Reading a nanobody interface through its mutants

The target is a bacterial protein, the large polyvalent protein-associated domain-containing protein.

Target sequence: MDEDIFGKKDNSFNYQMLSRLKQDCNYFLGNGNRSERSLWAGSVDGQIAEMKSLWEQFSEDEKPEWLTYEEILDYEKKMKQDELKEEDK

Starting nanobody, numbered sequentially along the chain like the target: QVQLVESGGGLVQPGGSLRLSCVDSRSIERPLARNWYRQAPGKERELVAALILRDDTYYADSVKGRFTISRDNAKNTVYLQMRDLKPEDTAVYYCNLRLPSSSRNNPWGQGTQVTVSS

In silico complex, binder last:
């Protein structure tokens, strides 16, 4: 029985961490006006990298039902995206 | 290597209080969590309290309402205020940082003994 998550059976703590990272992303895309200061990591790349890493560390049967990997990729796309292209002028 | 130093442990009577401190001797970028663990004789190390991200709190059920975790950024110090101590709180208490996954080394202190006995 490999231990699925973080070597310790404390999914509550680990879910709380991932949930807070997700909440920062929602604020960034909404009322946070895309300010990287609203992200725990202080950058989009850092925030997304950590969300991916924590999500991947859950065993398959313990992935949070409220966040899929595809949703993390969607956050990444939205947080990096079409506004940067417009800055090319 | 990052080094954390705990202090504030000691012998205290049941019902008493102690405040543990954990000083980080190096500047720390943003940890995912700042934690207190404890290990009683013959038992596995257990998470007691944590500050998650920007100070969201987490407490083990056995200490809720009695222990308070906090920090002082200017002093790079994390505190565990313990009140209404019980014999079952006797343990070595360790502080620990959970660093971003790009860092593979989560630093630990060497521990401070708390003994609750009449």
């Amino acid at each position: 029985m490999d231990e699925d998550i973080f070597g310790k059976k404390d999914n509550s703590f680990n879910y709380q961490m991932l949930s807070r990272l997700k909440q920062d992303c929602n604020y960034f895309l909404g009322n946070g006006n895309r300010s990287e200061r609203s992200l725990w990591a202080g950058s989009v790349d850092g925030q997304i990298a950590e969300m991916k890493s924590l999500w991947e560390q859950f065993s398959e049967d313990e992935k949070p039902e409220w966040l899929t990997y595809e949703e993390i990729l969607d956050y990444e796309k939205k947080m990096k995206q079409d506004e940067l292209k417009e800055e090319d002028k | 290597q990052v080094q954390l130093v705990e202090s504030g442990g000691g012998l205290v009577q049941p019902g008493g209080s102690l405040r543990l401190s954990c000083v980080d001797s190096r500047s720390i970028e943003r940890p995912l969590a700042r934690n207190w663990y404890r290990q009683a004789p013959g038992k596995e190390r257990e998470l007691v309290a944590a500050l998650i991200l920007r100070d969201d709190t987490y407490y083990a059920d056995s200490v809720k309402g009695r222990f308070t975790i906090s920090r002082d950024n200017a002093k790079n110090t994390v505190y565990l205020q313990m009140r209404d101590l019980k014999p079952e709180d006797t343990a070595v208490y360790y502080c620990n940082l959970r660093l971003p996954s790009s860092s593979r080394n989560n630093p630990w202190g060497q521990g401070t003994q708390v003994t609750v006995s009449s």

Every structure and outcome here is a computer prediction, with no lab measurement behind it.

Q: Would you expect Ser101 to Pro to loosen the nanobody's predicted hold on the target?

A: Yes, greatly. Ser101, in CDR3, hydrogen bonds to the target's Glu50 through both backbone and side chain. Proline has neither an amide hydrogen nor a hydroxyl to offer, which probably explains why it only grazes Glu50. The starting design remains the current lead.

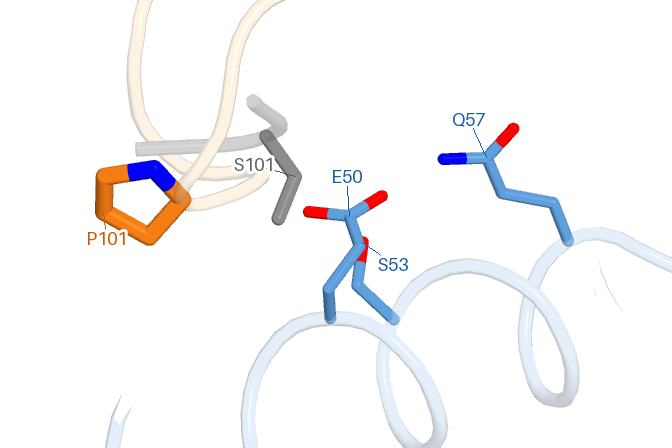
Ser101 to Pro near the target's Glu50, Ser53 and Gln57, with the old side chain gray, the new one orange and target residues blue. Throughout, dashed lines are the polar contacts of just the one model drawn; the text follows the consensus of the predictions, so the two can differ.

Q: Is the Arg98 to Gln mutant predicted to bind more strongly or more weakly than the current lead?

A: More strongly. In CDR3, arginine rests against the target's Phe6, whereas glutamine meets Ile5 and hydrogen bonds to Lys9. The binder's Leu32 also picks up the target's Met17. A shorter, neutral side chain may sit more easily here. This mutant becomes the current lead.

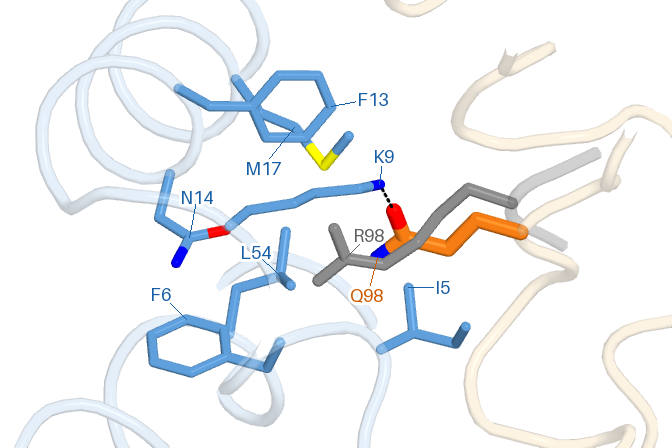
Arg98 to Gln, with target residues including Ile5, Phe6 and Lys9.

Q: If we swap Glu29 to Pro, does the modelled hold change?

A: Yes, it improves. Neither residue at this CDR1 position keeps steady contact with the target, so contacts don't explain the gain. Proline might stiffen the loop in a useful shape. The current lead now carries both Gln98 and Pro29.

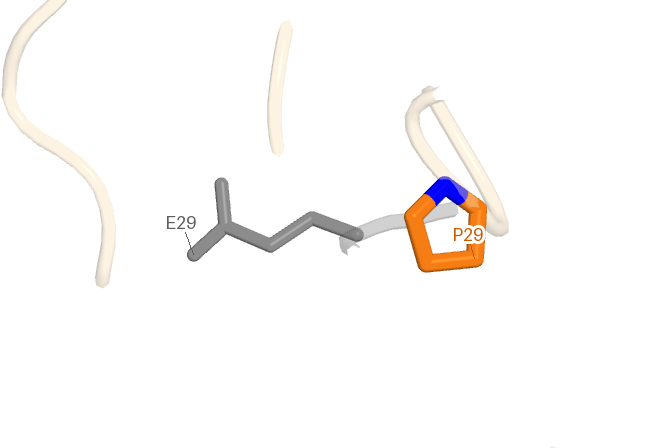
Glu29 to Pro, with no target residue close enough to draw.

Q: Where does the prediction put Tyr58 to Thr: stronger binder, weaker binder or no change?

A: Much weaker. Tyr58, in CDR2, hydrogen bonds to the target's Asp10 and lies against Phe13. With threonine, no reliable pose emerges. It keeps a hydroxyl but presumably lacks the reach and aromatic surface to do both jobs.

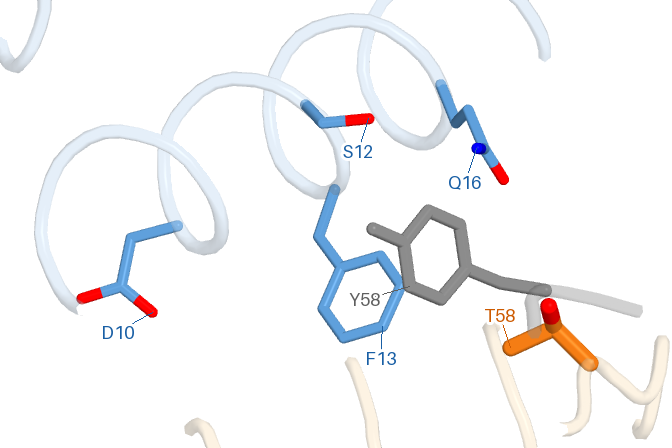
Tyr58 to Thr beside the target's Asp10, Ser12, Phe13 and Gln16.

Q: Should Ile52 to Ser loosen the computed grip?

A: Yes, severely. Ile52, in CDR2, nestles against the target's Phe13, Gln16 and Met17, and the serine mutant cannot be placed with confidence. A small polar side chain likely leaves this largely greasy patch uncovered.

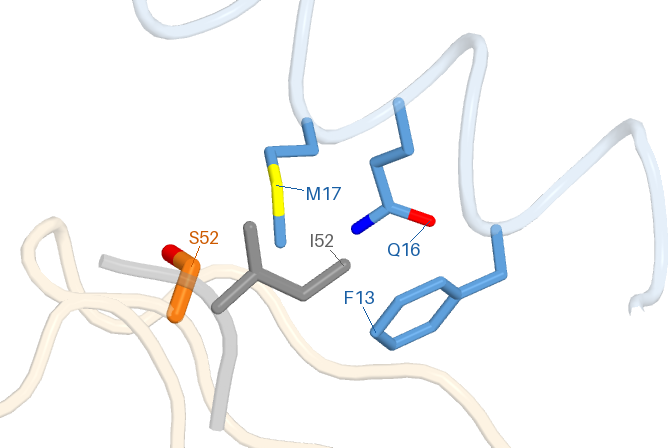
Ile52 to Ser, laid onto the earlier design's pose, with the target's Phe13, Gln16 and Met17.

Q: Is Arg54 to Ser a stronger or weaker predicted binder than the current lead?

A: Far weaker. Arg54, in CDR2, forms a salt bridge with the target's Asp24 and leans on Trp40. Serine makes no lasting contact, which suggests that arginine's length and positive charge are useful here.

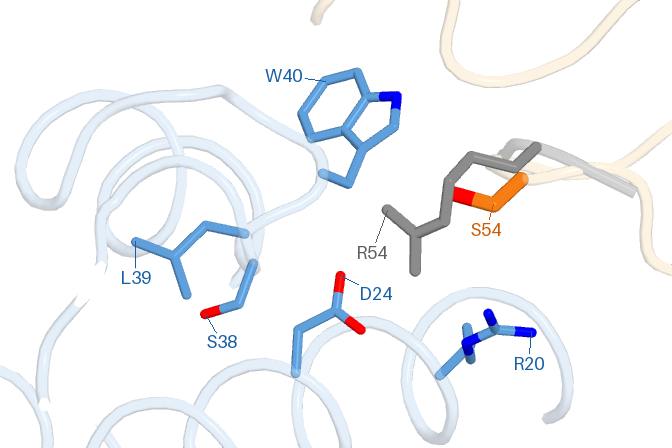
Arg54 to Ser, with target residues including Asp24 and Trp40.

Q: With Asn35 to Trp, is the nanobody expected to hold on any differently?

A: Yes, it loses a lot of hold. Asn35, in CDR1, only brushes the target's Phe13. Tryptophan makes fuller contact, but the binder shifts. Its Arg30 leaves the target's Ala41, Pro31 loses its backbone hydrogen bond to Trp40, and Leu53 leaves Leu21. The big ring seems to make room for itself at the expense of the wider fit.

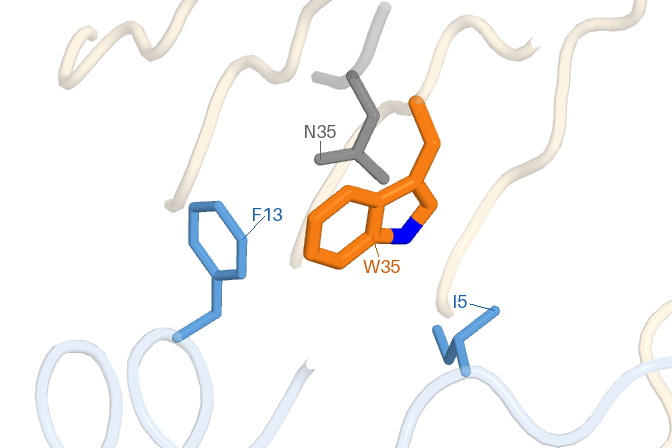
Asn35 to Trp near the target's Ile5 and Phe13.

Q: Which predicted bin takes Pro100 to Ile: stronger, weaker or unchanged?

A: Weaker, by a wide margin. Pro100, in CDR3, sits against the target's Trp40, while isoleucine meets Glu50 instead. The binder's Leu32 loses Glu50, and its Asn106 loses Ile5. Proline rings pair well with aromatic faces, and this one may also set the loop's shape.

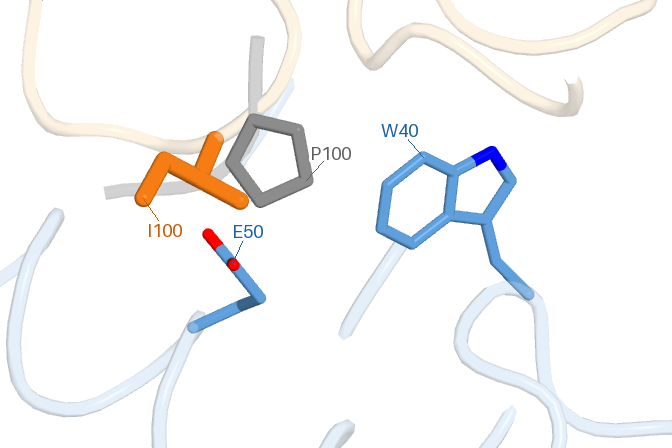
Pro100 to Ile beside the target's Trp40 and Glu50.

Q: Would you expect Leu32 to Tyr to loosen the modelled hold?

A: Yes, sharply. Leu32, in CDR1, tucks among the target's Met17, Trp40 and Glu50. Tyrosine yields no trustworthy pose, perhaps because a rigid ring with a polar group fits poorly where leucine sits.

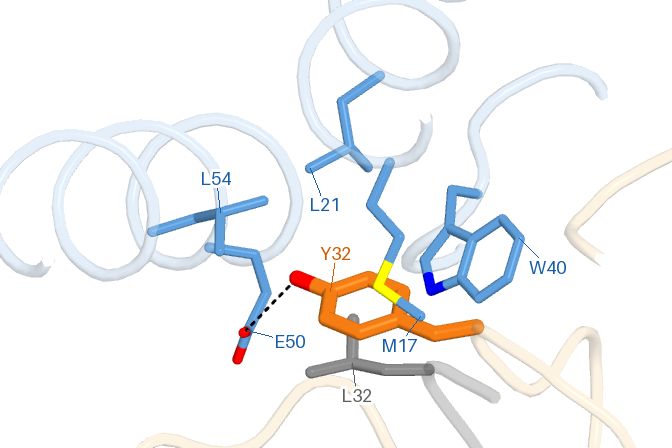
Leu32 to Tyr, with target residues including Met17, Trp40 and Glu50.

Q: Does Asp56 to Phe give a stronger or weaker binder in the prediction?

A: Weaker. Asp56, in CDR2, hydrogen bonds to the target's Gln16 and lies along Arg20, forming a salt bridge with it. Phenylalanine still touches Arg20 but makes neither polar link, the likely cost. The binder's Arg54 gains hydrogen bonds to the target backbone at Ser38 and Leu39, without making up the difference.

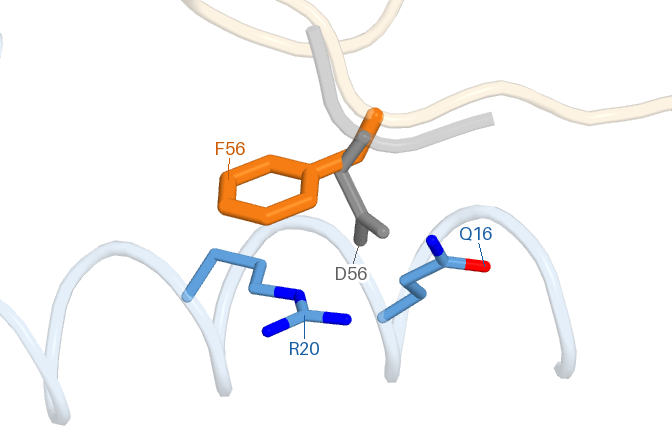
Asp56 to Phe beside the target's Gln16 and Arg20.

Q: If we swap Leu32 to His, does the computed hold change?

A: Yes, it falls steeply. No dependable pose replaces leucine's contacts with the target's Met17, Trp40 and Glu50. Histidine is smaller than tyrosine yet also fares badly, so flat shape or polarity may matter as well as size.

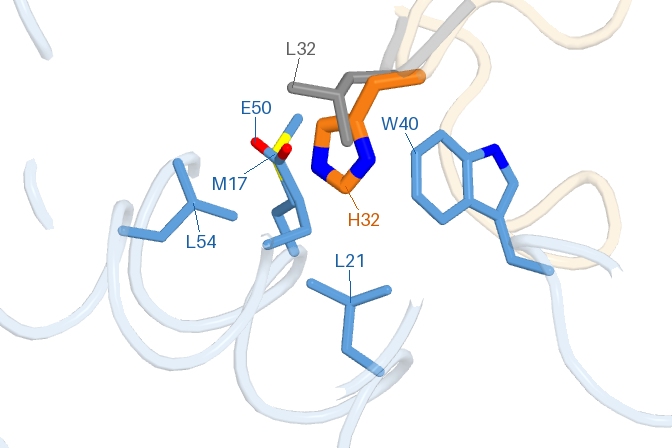
Leu32 to His, laid onto the earlier design's pose, with target residues including Met17, Trp40 and Glu50.

Q: How does the prediction sort Leu53 to Gly: stronger, weaker or no change?

A: Much weaker. Leu53, in CDR2, spans the target's Arg20, Leu21 and Trp40, while glycine scarcely reaches Trp40. The binder moves, its Asp56 no longer lies along Arg20, and its Pro100 leaves Trp40. Leucine appears to anchor more than its own corner of the interface.

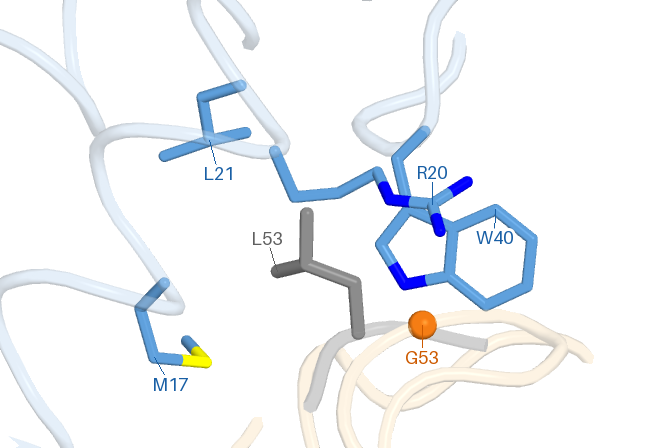
Leu53 to Gly near the target's Met17, Arg20, Leu21 and Trp40.

Q: Is Pro100 to Tyr likely to loosen the predicted grip?

A: Yes, greatly. Proline's contact with the target's Trp40 gives way to a complex that cannot be modelled confidently. Together with the isoleucine mutant, this suggests that a larger side chain is no substitute for a compact ring that constrains the backbone.

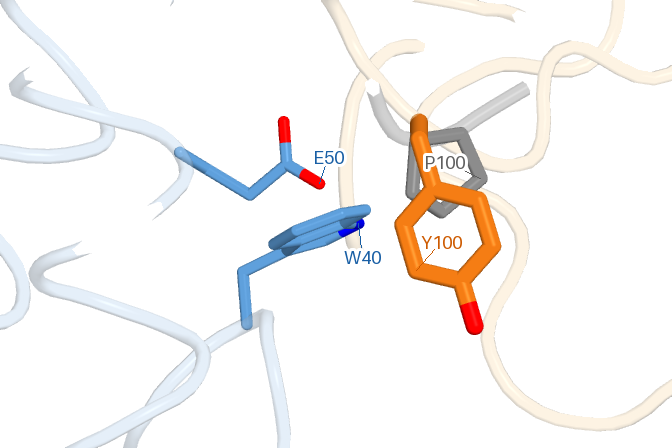
Pro100 to Tyr beside the target's Trp40 and Glu50.

Q: Is Ala33 to Leu modelled as stronger or weaker than the current lead?

A: Far weaker. Ala33, in CDR1, just skims the target's Phe13 and Met17, and leucine leaves the binder without a convincing pose. A light contact need not mean spare room, and there may be space for little more than a methyl group.

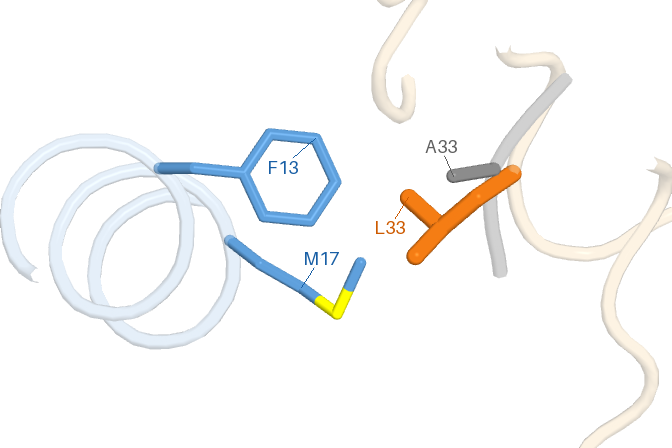
Ala33 to Leu, laid onto the earlier design's pose, with the target's Phe13 and Met17.

Q: With Leu53 to Asn, does the predicted hold differ?

A: Yes, much of it is lost, and no reliable pose is found. Asparagine is close to leucine in size, but its polar amide is probably a poor partner for the target's Leu21, Trp40 and the hydrocarbon stem of Arg20.

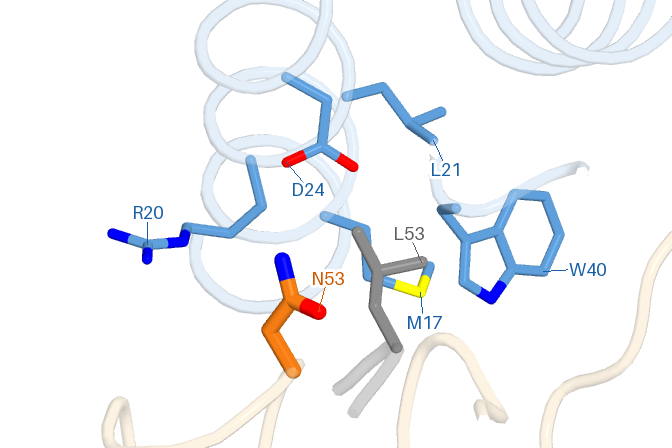
Leu53 to Asn, with target residues including Arg20, Leu21 and Trp40.

Q: Which predicted bin suits Gln98 to Arg, with Pro29 in place: stronger, weaker or unchanged?

A: Much weaker. In the current lead, Gln98 has only glancing contact with the target's Phe13 and Met17. Arginine touches Met17 and hydrogen bonds to Asn14 and Gln57, but the binder's Tyr58 loses its bond to Asp10 and its Asn106 leaves Ile5. Glutamine wins in both backgrounds, perhaps by disturbing the surrounding fit less.

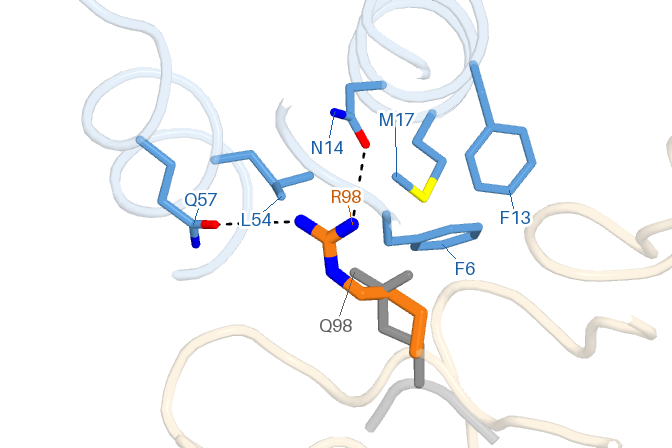
Gln98 to Arg, with target residues including Phe13, Asn14, Met17 and Gln57.

Q: Would you expect Leu53 to Ile to loosen the computed hold?

A: Yes, severely. Leucine's fit against the target's Arg20, Leu21 and Trp40 is replaced by no credible pose. Isoleucine is just as large and greasy but branches nearer the backbone. Alongside glycine and asparagine, it suggests that this site needs leucine's shape as well as its hydrophobic bulk.

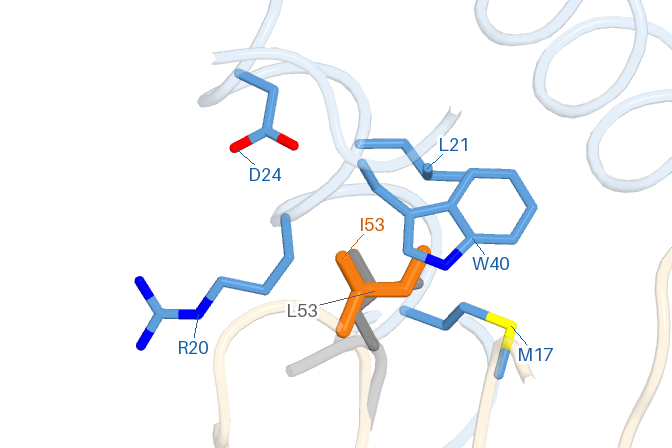
Leu53 to Ile, laid onto the earlier design's pose, with target residues including Arg20, Leu21 and Trp40.

Q: Is Asp56 to Met a stronger or weaker predicted binder than the current lead?

A: Far weaker. Methionine touches the target's Gln16 and Arg20 but, like phenylalanine, loses aspartate's hydrogen bond and salt bridge. The binder's Asp55 takes up a salt bridge with Arg20, yet its Pro31 loses the bond to Trp40, Leu47 leaves Phe13 and Ile52 leaves Gln16. Both mutants point to a preference for a short acid here.

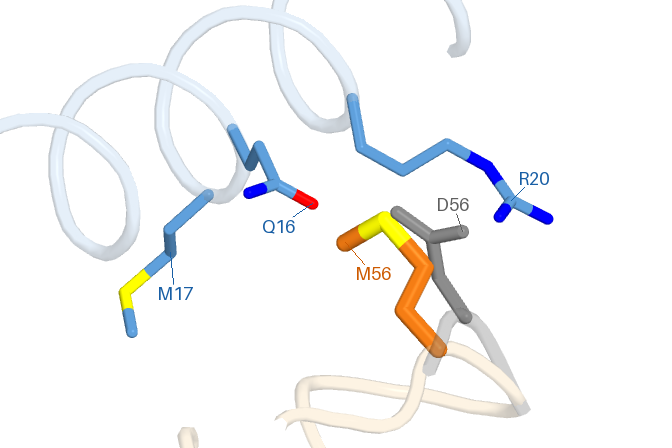
Asp56 to Met near the target's Gln16, Met17 and Arg20.

The best design overall carries just Arg98 to Gln and Glu29 to Pro. It is predicted to bind far better than the start, though confidence in its modelled interface is only moderate.

Final sequence: QVQLVESGGGLVQPGGSLRLSCVDSRSIPRPLARNWYRQAPGKERELVAALILRDDTYYADSVKGRFTISRDNAKNTVYLQMRDLKPEDTAVYYCNLQLPSSSRNNPWGQGTQVTVSS

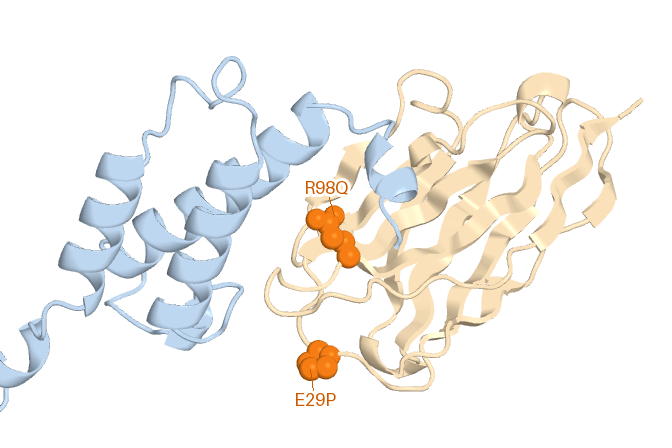
The final complex, with the target pale blue, the binder pale orange and the side chains that differ from the start as orange spheres.

For this target, the predictions favor closely fitted nonpolar side chains over Phe13, Met17, Leu21 and Trp40. On the binder, that means leucine at 32 and 53, isoleucine at 52, proline at 100 and the ring of Tyr58. They also favor well-matched polar partners, with the binder's Arg54 facing the target's Asp24, Asp56 facing Arg20 and Gln16, Tyr58 reaching Asp10, and Ser101 bonding to Glu50. At two positions that make little or no contact in the final design, they prefer proline at 29 and glutamine at 98.

The predictions argue against extra bulk at binder positions 33 and 35, polar rings at 32, arginine at 98, and giving up the polar links for nonpolar contact. Even a swap as mild as leucine to isoleucine at 53 is disfavored, and a new contact is poor compensation when established ones are lost.